Designing a nanobody against a pyridoxamine 5'-phosphate oxidase family protein

An isoleucine on a helix marks this site on the target, a pyridoxamine 5'-phosphate oxidase family protein, and all three CDR loops of the starting nanobody reach it. Every structure and outcome here is computed, not measured in an experiment.

Target sequence: MKALEFLNKAGVYYLATVDENNQAHVRPLGFVMEYNGKLTFCTSNQKDMFKQLIFNPKVELCCIDQNLNTLRILGEAVFVTSKETQAKALEIMPSLGQMYSVGDGKFEIFSIDKAKVSCCSMSGKKIDAEL

Starting nanobody: QVQLVESGGGVVQPGRSLRLSCAASGFILRILLMGWYRQAPGKQRELVARIIYTRDTINYADSVKGRFTISRDNSKNTMYLQMNSLKPEDTAVYYCAAIILTRGRKVEEHWGQGTQVTVSS

Modelled complex:
Amino acid sequence: MKALEFLNKAGVYYLATVDENNQAHVRPLGFVMEYNGKLTFCTSNQKDMFKQLIFNPKVELCCIDQNLNTLRILGEAVFVTSKETQAKALEIMPSLGQMYSVGDGKFEIFSIDKAKVSCCSMSGKKIDAEL
Amino acid sequence: QVQLVESGGGVVQPGRSLRLSCAASGFILRILLMGWYRQAPGKQRELVARIIYTRDTINYADSVKGRFTISRDNSKNTMYLQMNSLKPEDTAVYYCAAIILTRGRKVEEHWGQGTQVTVSS
Repeated sequence: MKALEFLNKAGVYYLATVDENNQAHVRPLGFVMEYNGKLTFCTSNQKDMFKQLIFNPKVELCCIDQNLNTLRILGEAVFVTSKETQAKALEIMPSLGQMYSVGDGKFEIFSIDKAKVSCCSMSGKKIDAEL
Repeated sequence: QVQLVESGGGVVQPGRSLRLSCAASGFILRILLMGWYRQAPGKQRELVARIIYTRDTINYADSVKGRFTISRDNSKNTMYLQMNSLKPEDTAVYYCAAIILTRGRKVEEHWGQGTQVTVSS
């Protein structure tokens, strides 16, 4: 099973971050793409999530499909913001254009580096998953 | 209290170079991000170059790639912008910005007052 396909079918995933006081934060997100072989996401540099990611890039992503299989991805956020990555994100999900534009100074793109992928069923059985 | 002090701006002819400096001082535990932003009259402020310290990630605006180089001296909490092959389009007020972890363990965003760079034909 490919992680990108799982995420696109689920439509919503949850990204966990850690702040400067070791407090966990989590929020739902909907955008994902592949960029240079890595799962790649977006945010705004005006959100607390951005400050948390530049403080501590370690993250976990969690996602559940229609059969209650759970996909987990551990890794480190690396910002790859550029006009190219911003334009690609807007091409893949044009609705982002309601909030962002290329070069707006707010639109940030990040990939997950050192990704470790796992997936399990509702009963806890391991399911083969890959990037 | 955290302060950012820019220096190195000025008036130069096209094709010449300038070096900007930004020194951060105050109750800083760790710098998380430092960057240069610029604003020309009637235009929006735009990123020029930045360093995200936790991963040593450097981002440049496309308009300055190959001409500008950002660097840092961690012993002085100072960031530099070497601006080569300056063009009239580079004329702007250049602002230093930082995201800092304070000694009180708060993440704060700070901006300098700006330094003028003018490239006159």

Numbering is sequential along each chain, not by an antibody scheme. The isoleucine is target I54, surrounded by binder L32, L33, I52, T54 and I99. Binder R50 forms a salt bridge with target E108, while CDR3 lies against target E20 and K51. Each round modifies the best design so far, called the reference.

1. What do D56->N in CDR2 and V107->I in CDR3 do, when binder D56 has no lasting contact and V107 rests against target E20 and K51? The modelled interface improves, and both changes enter the reference. N56 stays free, I107 keeps the same partners, and binder R30 and R55 gain packing against target F55 and D113, respectively. Isoleucine may fill the space better, but neither change is tested alone.

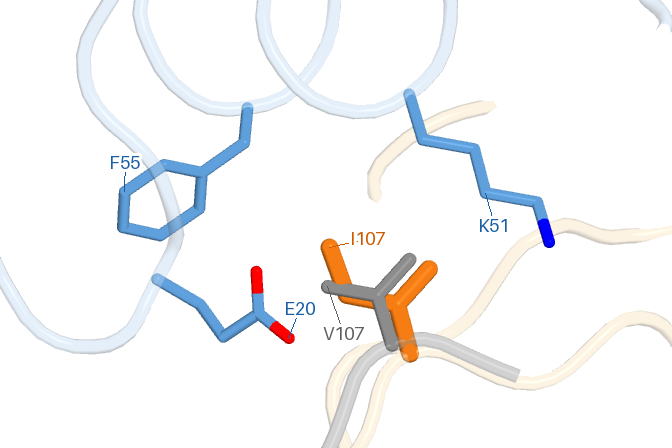
V107->I beside target E20, K51 and F55, with the old side chain gray, the new one orange and target residues blue. These views use one predicted model apiece and draw its polar contacts as dashes; only those that persist from model to model count as bonds in the text.

2. Binder R30 lies against target F55 and hydrogen-bonds to its backbone, I99 touches target I54, and R105 bonds to the backbone of target E20. How do R30->L, I99->T and R105->Y fare? The calculation strongly disfavors them. T99 still meets I54, but L30 only grazes F55, and Y105 only grazes target E20 and N21. Losing both backbone bonds may contribute, though the three changes cannot be separated.

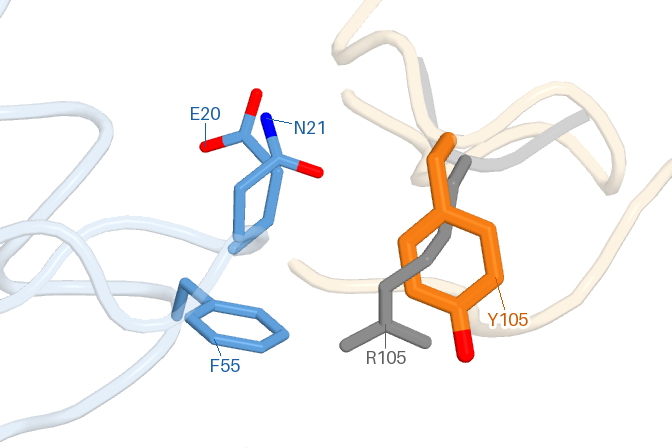
R105->Y near target E20, N21 and F55.

3. What about R105->T alone, replacing the arginine that bonds to the backbone of target E20? The modelled interaction gets much weaker. T105 hydrogen-bonds to target N21 instead, which evidently does not compensate. A short, branched side chain may suit this part of the loop poorly.

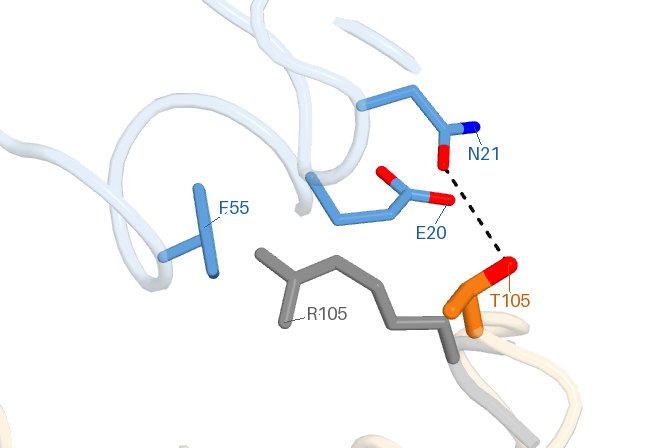
R105->T with target E20, N21 and F55.

4. Binder R30 holds target F55, T57 skims target V78 and F79, and I107 lies against target E20 and K51. What follows from R30->P, T57->L and I107->D? The design badly underperforms in silico. It cannot be placed reliably on the target, so contacts offer no explanation. Proline could distort CDR1 and aspartate could repel E20, but both are conjectures.

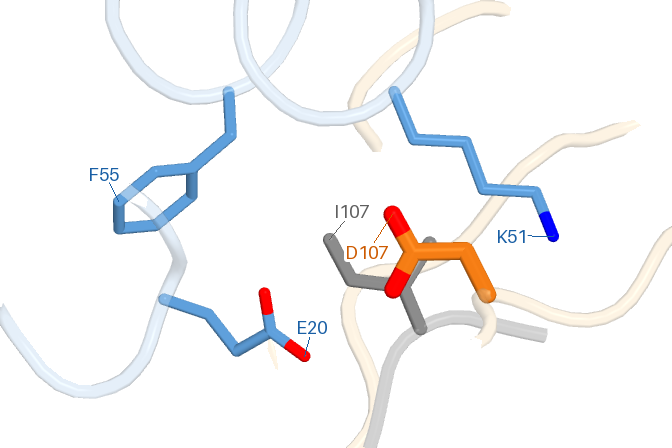
I107->D, laid onto the earlier design's pose, with target E20, K51 and F55.

5. How does the site respond to I99->L and I107->V, where the binder's isoleucines touch target I54 and the target pair E20 and K51, respectively? The modelled interface deteriorates sharply. L99 reaches target F50, K51 and I54, and V107 keeps its partners while adding a backbone hydrogen bond to E20. However, binder R30 lets go of target F55, and binder L32 of I54. In this combination, the gains may not cover those CDR1 losses.

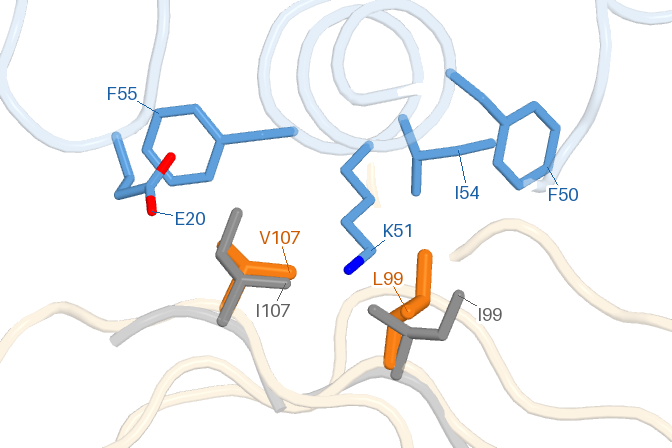
I107->V and I99->L among target E20, F50, K51, I54 and F55.

6. Binder T54, in CDR2, bonds to the backbone of target I54 and touches target P57. What does T54->W bring? The modelled interaction becomes far weaker. W54 still meets P57 but lacks the hydrogen bond, while binder R55 leaves P57 and binder N59 loses its bond to the backbone of target F79. The bulky ring probably unsettles its neighbors along the loop.

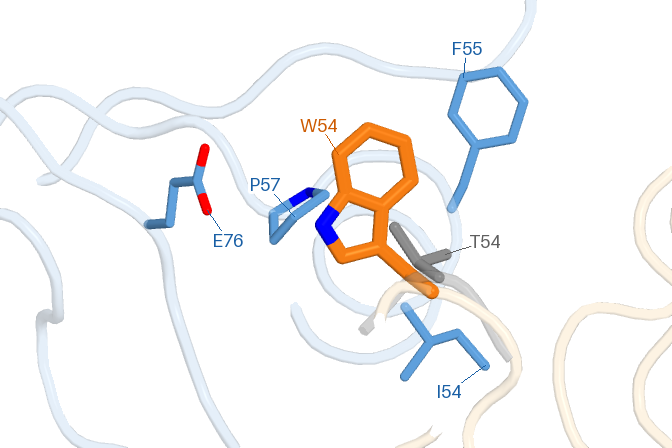
Binder T54->W beside target I54, F55, P57 and E76.

7. And T54->V with R105->Y, replacing binder residues that bond to the target backbone at I54 and E20? The modelled interaction is about unchanged, and the reference stays. V54 touches target P57, Y105 only brushes target E20 and N21, and both bonds are gone, so neither seems indispensable. Valine's similarity to threonine in size may preserve CDR2, but the contacts do not explain why tyrosine is tolerated here at 105 when threonine alone is not.

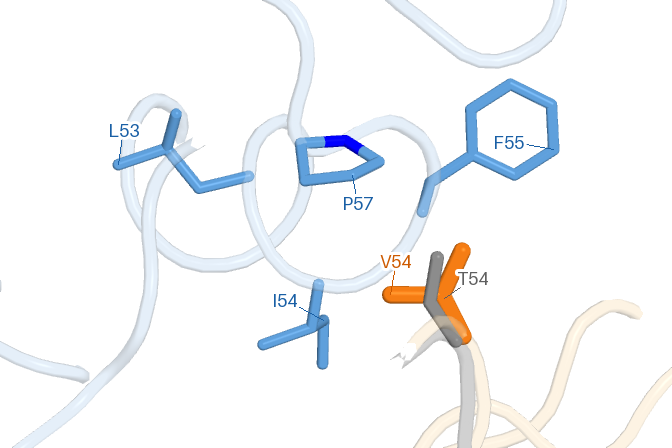
Binder T54->V beside target L53, I54, F55 and P57.

8. Binder N59, in CDR2, bonds to the backbone of target F79. What happens when N59->Q lengthens it by one carbon? The calculation favors the change, and it joins the reference. Q59 trades that bond for packing against target T81, and binder R55 stops packing against target D113. The longer amide plausibly fits this stretch better.

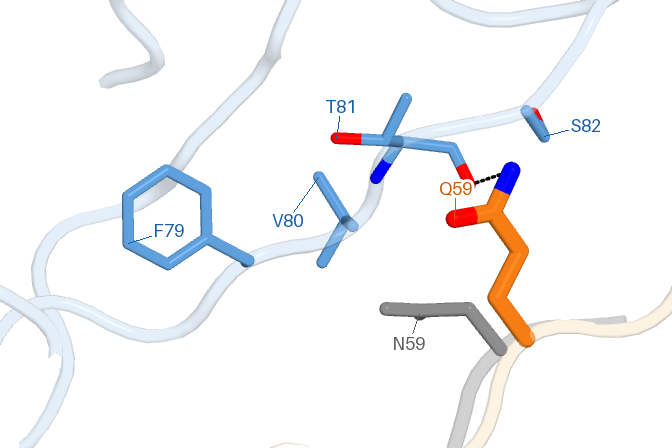
N59->Q alongside target F79, V80, T81 and S82.

9. What is the effect of I107->P, where the binder's isoleucine leans on target E20 and K51? It underperforms in silico. P107 touches E20 and makes a backbone hydrogen bond with K51, and binder K106 gains a salt bridge to target D48. Yet binder L101 loses target F55, and R105 its bond to E20. Proline's rigid ring may reshape CDR3 at a net cost.

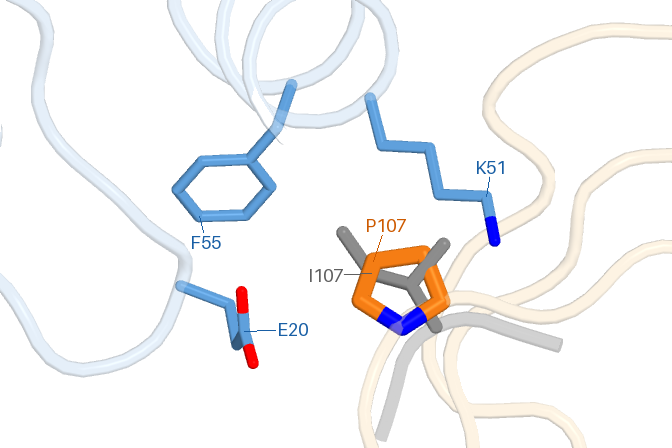
I107->P with target E20, K51 and F55.

10. Binder T57 skims target V78 and F79, Q59 meets target T81, and I99 meets target I54. Where do T57->L, Q59->N and I99->L lead? The modelled interface deteriorates greatly. L57 and N59 hardly reach the target, and L99 shifts to target F50 and K51. Binder R55 gains a bond to the backbone of target A77 and I107 reaches target F55, but binder R30, L32 and L101 lose contacts with the helix. Undoing round 8 probably accounts for part of the decline.

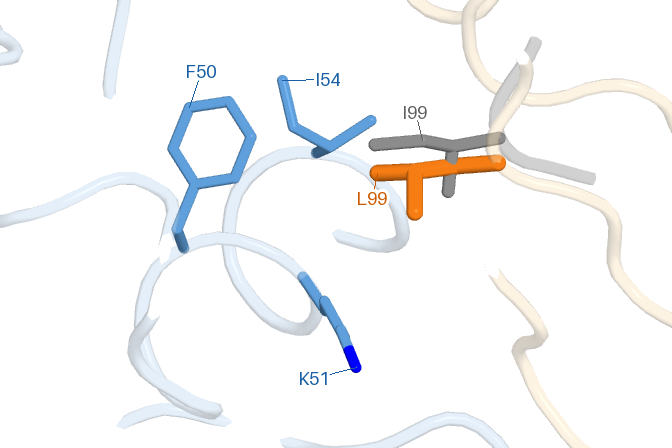
I99->L beside target F50, K51 and I54.

11. What of T57->Q, I99->L and E109->D, given that binder T57 skims target V78 and F79, I99 touches target I54, and E109 has no steady partner? The modelled interaction gets stronger, and all three changes are carried forward. Q57 bonds to the backbone of F79, L99 spans target F50, K51 and I54, and D109 forms a salt bridge with K51. Binder framework residues Y37 and Q44 reach target G105 and D104, although binder R30 loses its hold on target F55, and L32 on I54. Since L99 also appears in two strongly disfavored designs, the new polar contacts may make the difference, but no change is isolated.

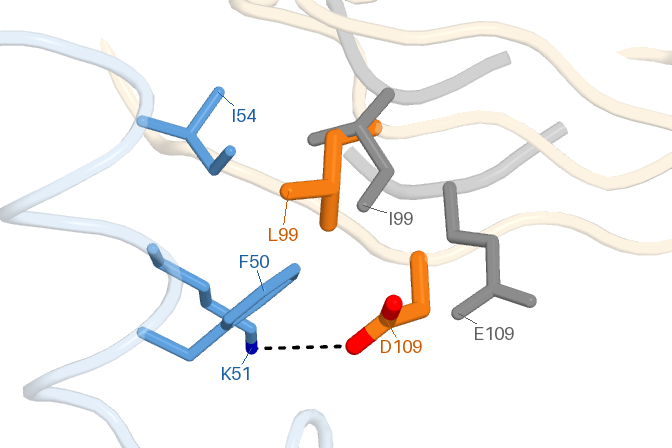
I99->L and E109->D with target F50, K51 and I54.

12. Binder L101 rests against target E20, and R105 bonds to that residue's backbone. How do L101->M and R105->A compare? The calculation disfavors the pair. M101 contacts target F55 instead, and A105 scarcely reaches E20. A looser hold on that target loop is a likely cause, and either change could be responsible.

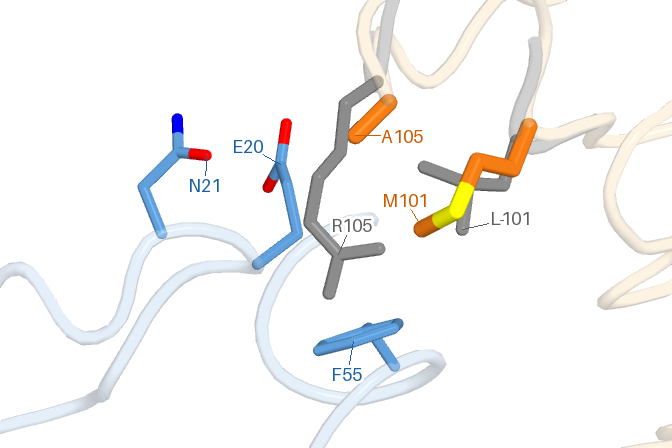
L101->M and R105->A near target E20, N21 and F55.

13. Binder R55 now bonds to the backbone of target A77, and I107 touches target E20, K51 and F55. What comes of R55->S and I107->Y? The design underperforms by a wide margin in silico. S55 has no lasting contact, and Y107 adds a hydrogen bond to E20 but gives up F55. Binder I52 and R105 gain contacts, while L33, Y37 and L99 lose target I54, G105 and F50, respectively. Serine may be too short to reach the strand, and tyrosine may disturb the packing around the helix.

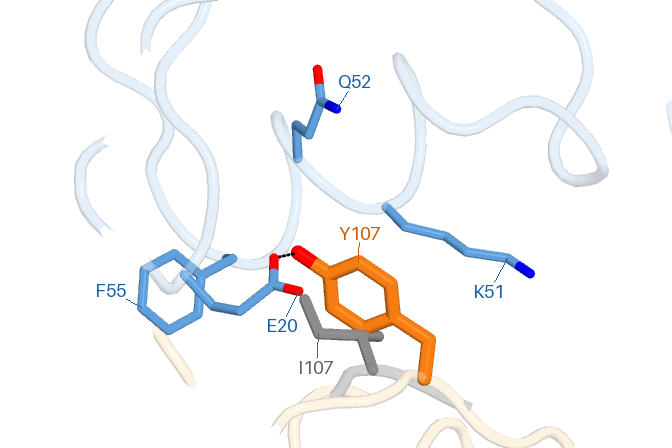
I107->Y beside target E20, K51, Q52 and F55.

14. What if T54->M and R55->F replace the binder residues bonded to the target backbone at I54 and A77? The modelled interface deteriorates markedly. Both new side chains settle against target P57 without those bonds. Binder I52 and D62 gain target F79 and K83, but binder Y37 and Q44 lose their contacts. Two large hydrophobic groups seem a poor match for backbone that offers polar partners.

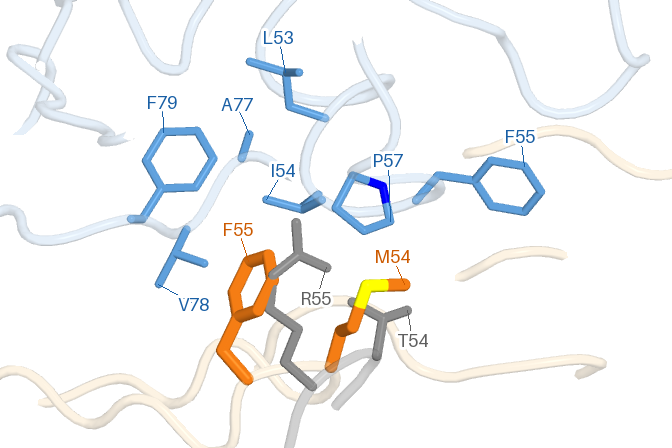
Binder R55->F and T54->M with target I54, P57, A77 and neighboring residues.

15. Binder R30 by now only brushes target F55, while R55 bonds to the backbone of target A77. What do R30->T and R55->Q produce? The modelled interface holds about level, and the reference is kept. T30 has no steady partner, Q55 bonds to the target backbone at both A77 and F79, and binder L99 loses target F50. Hydrogen bonding may matter more than charge at binder position 55.

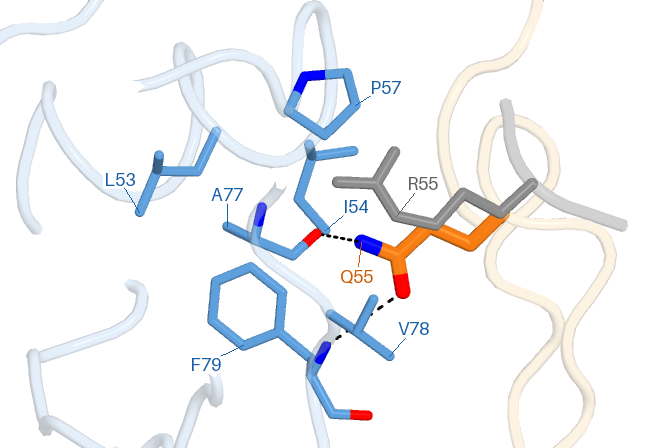
Binder R55->Q with target P57, A77, V78 and F79.

The best design is that of round 11, which far outperforms the start in silico and has a confidently predicted interface. It carries D56->N, T57->Q, N59->Q, I99->L, V107->I and E109->D.

Final nanobody: QVQLVESGGGVVQPGRSLRLSCAASGFILRILLMGWYRQAPGKQRELVARIIYTRNQIQYADSVKGRFTISRDNSKNTMYLQMNSLKPEDTAVYYCAALILTRGRKIEDHWGQGTQVTVSS

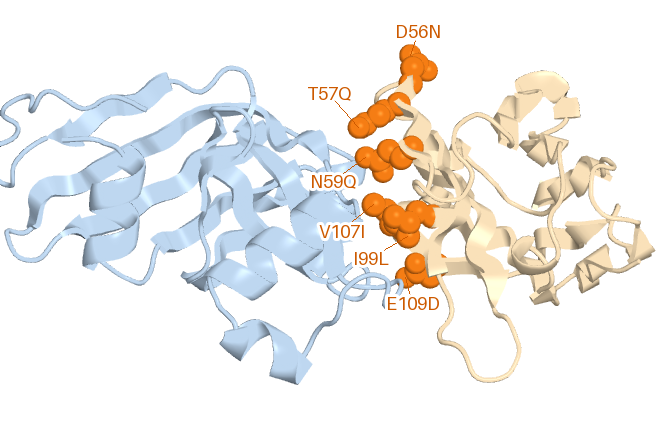
The whole final complex, with the target pale blue, the binder pale orange and side chains that differ from the start as orange spheres.

What, then, does this target want from a binder? The predictions favor aliphatic side chains over the target helix bearing F50, K51, I54 and F55, supplied by binder L32, L33, I52, L99 and I107, with L99 favored only in the company of Q57 and D109. Along the target backbone at A77 and F79 they favor long hydrogen-bonding side chains: arginine or glutamine at binder 55, and glutamine at 57 and 59, both of which bond to F79 in the final model. Binder R50 and D109 pair with the opposite charges of target E108 and K51, while binder L101 and R105 hold target E20.

The predictions also favor keeping binder position 54 small, and avoiding tryptophan there, threonine at 105 and proline at 107. Serine or phenylalanine at 55, leucine at 57, and aspartate or tyrosine at 107 are suspect too, though they appear only alongside other changes. A new contact is best judged together with what the rest of the binder gives up to make it.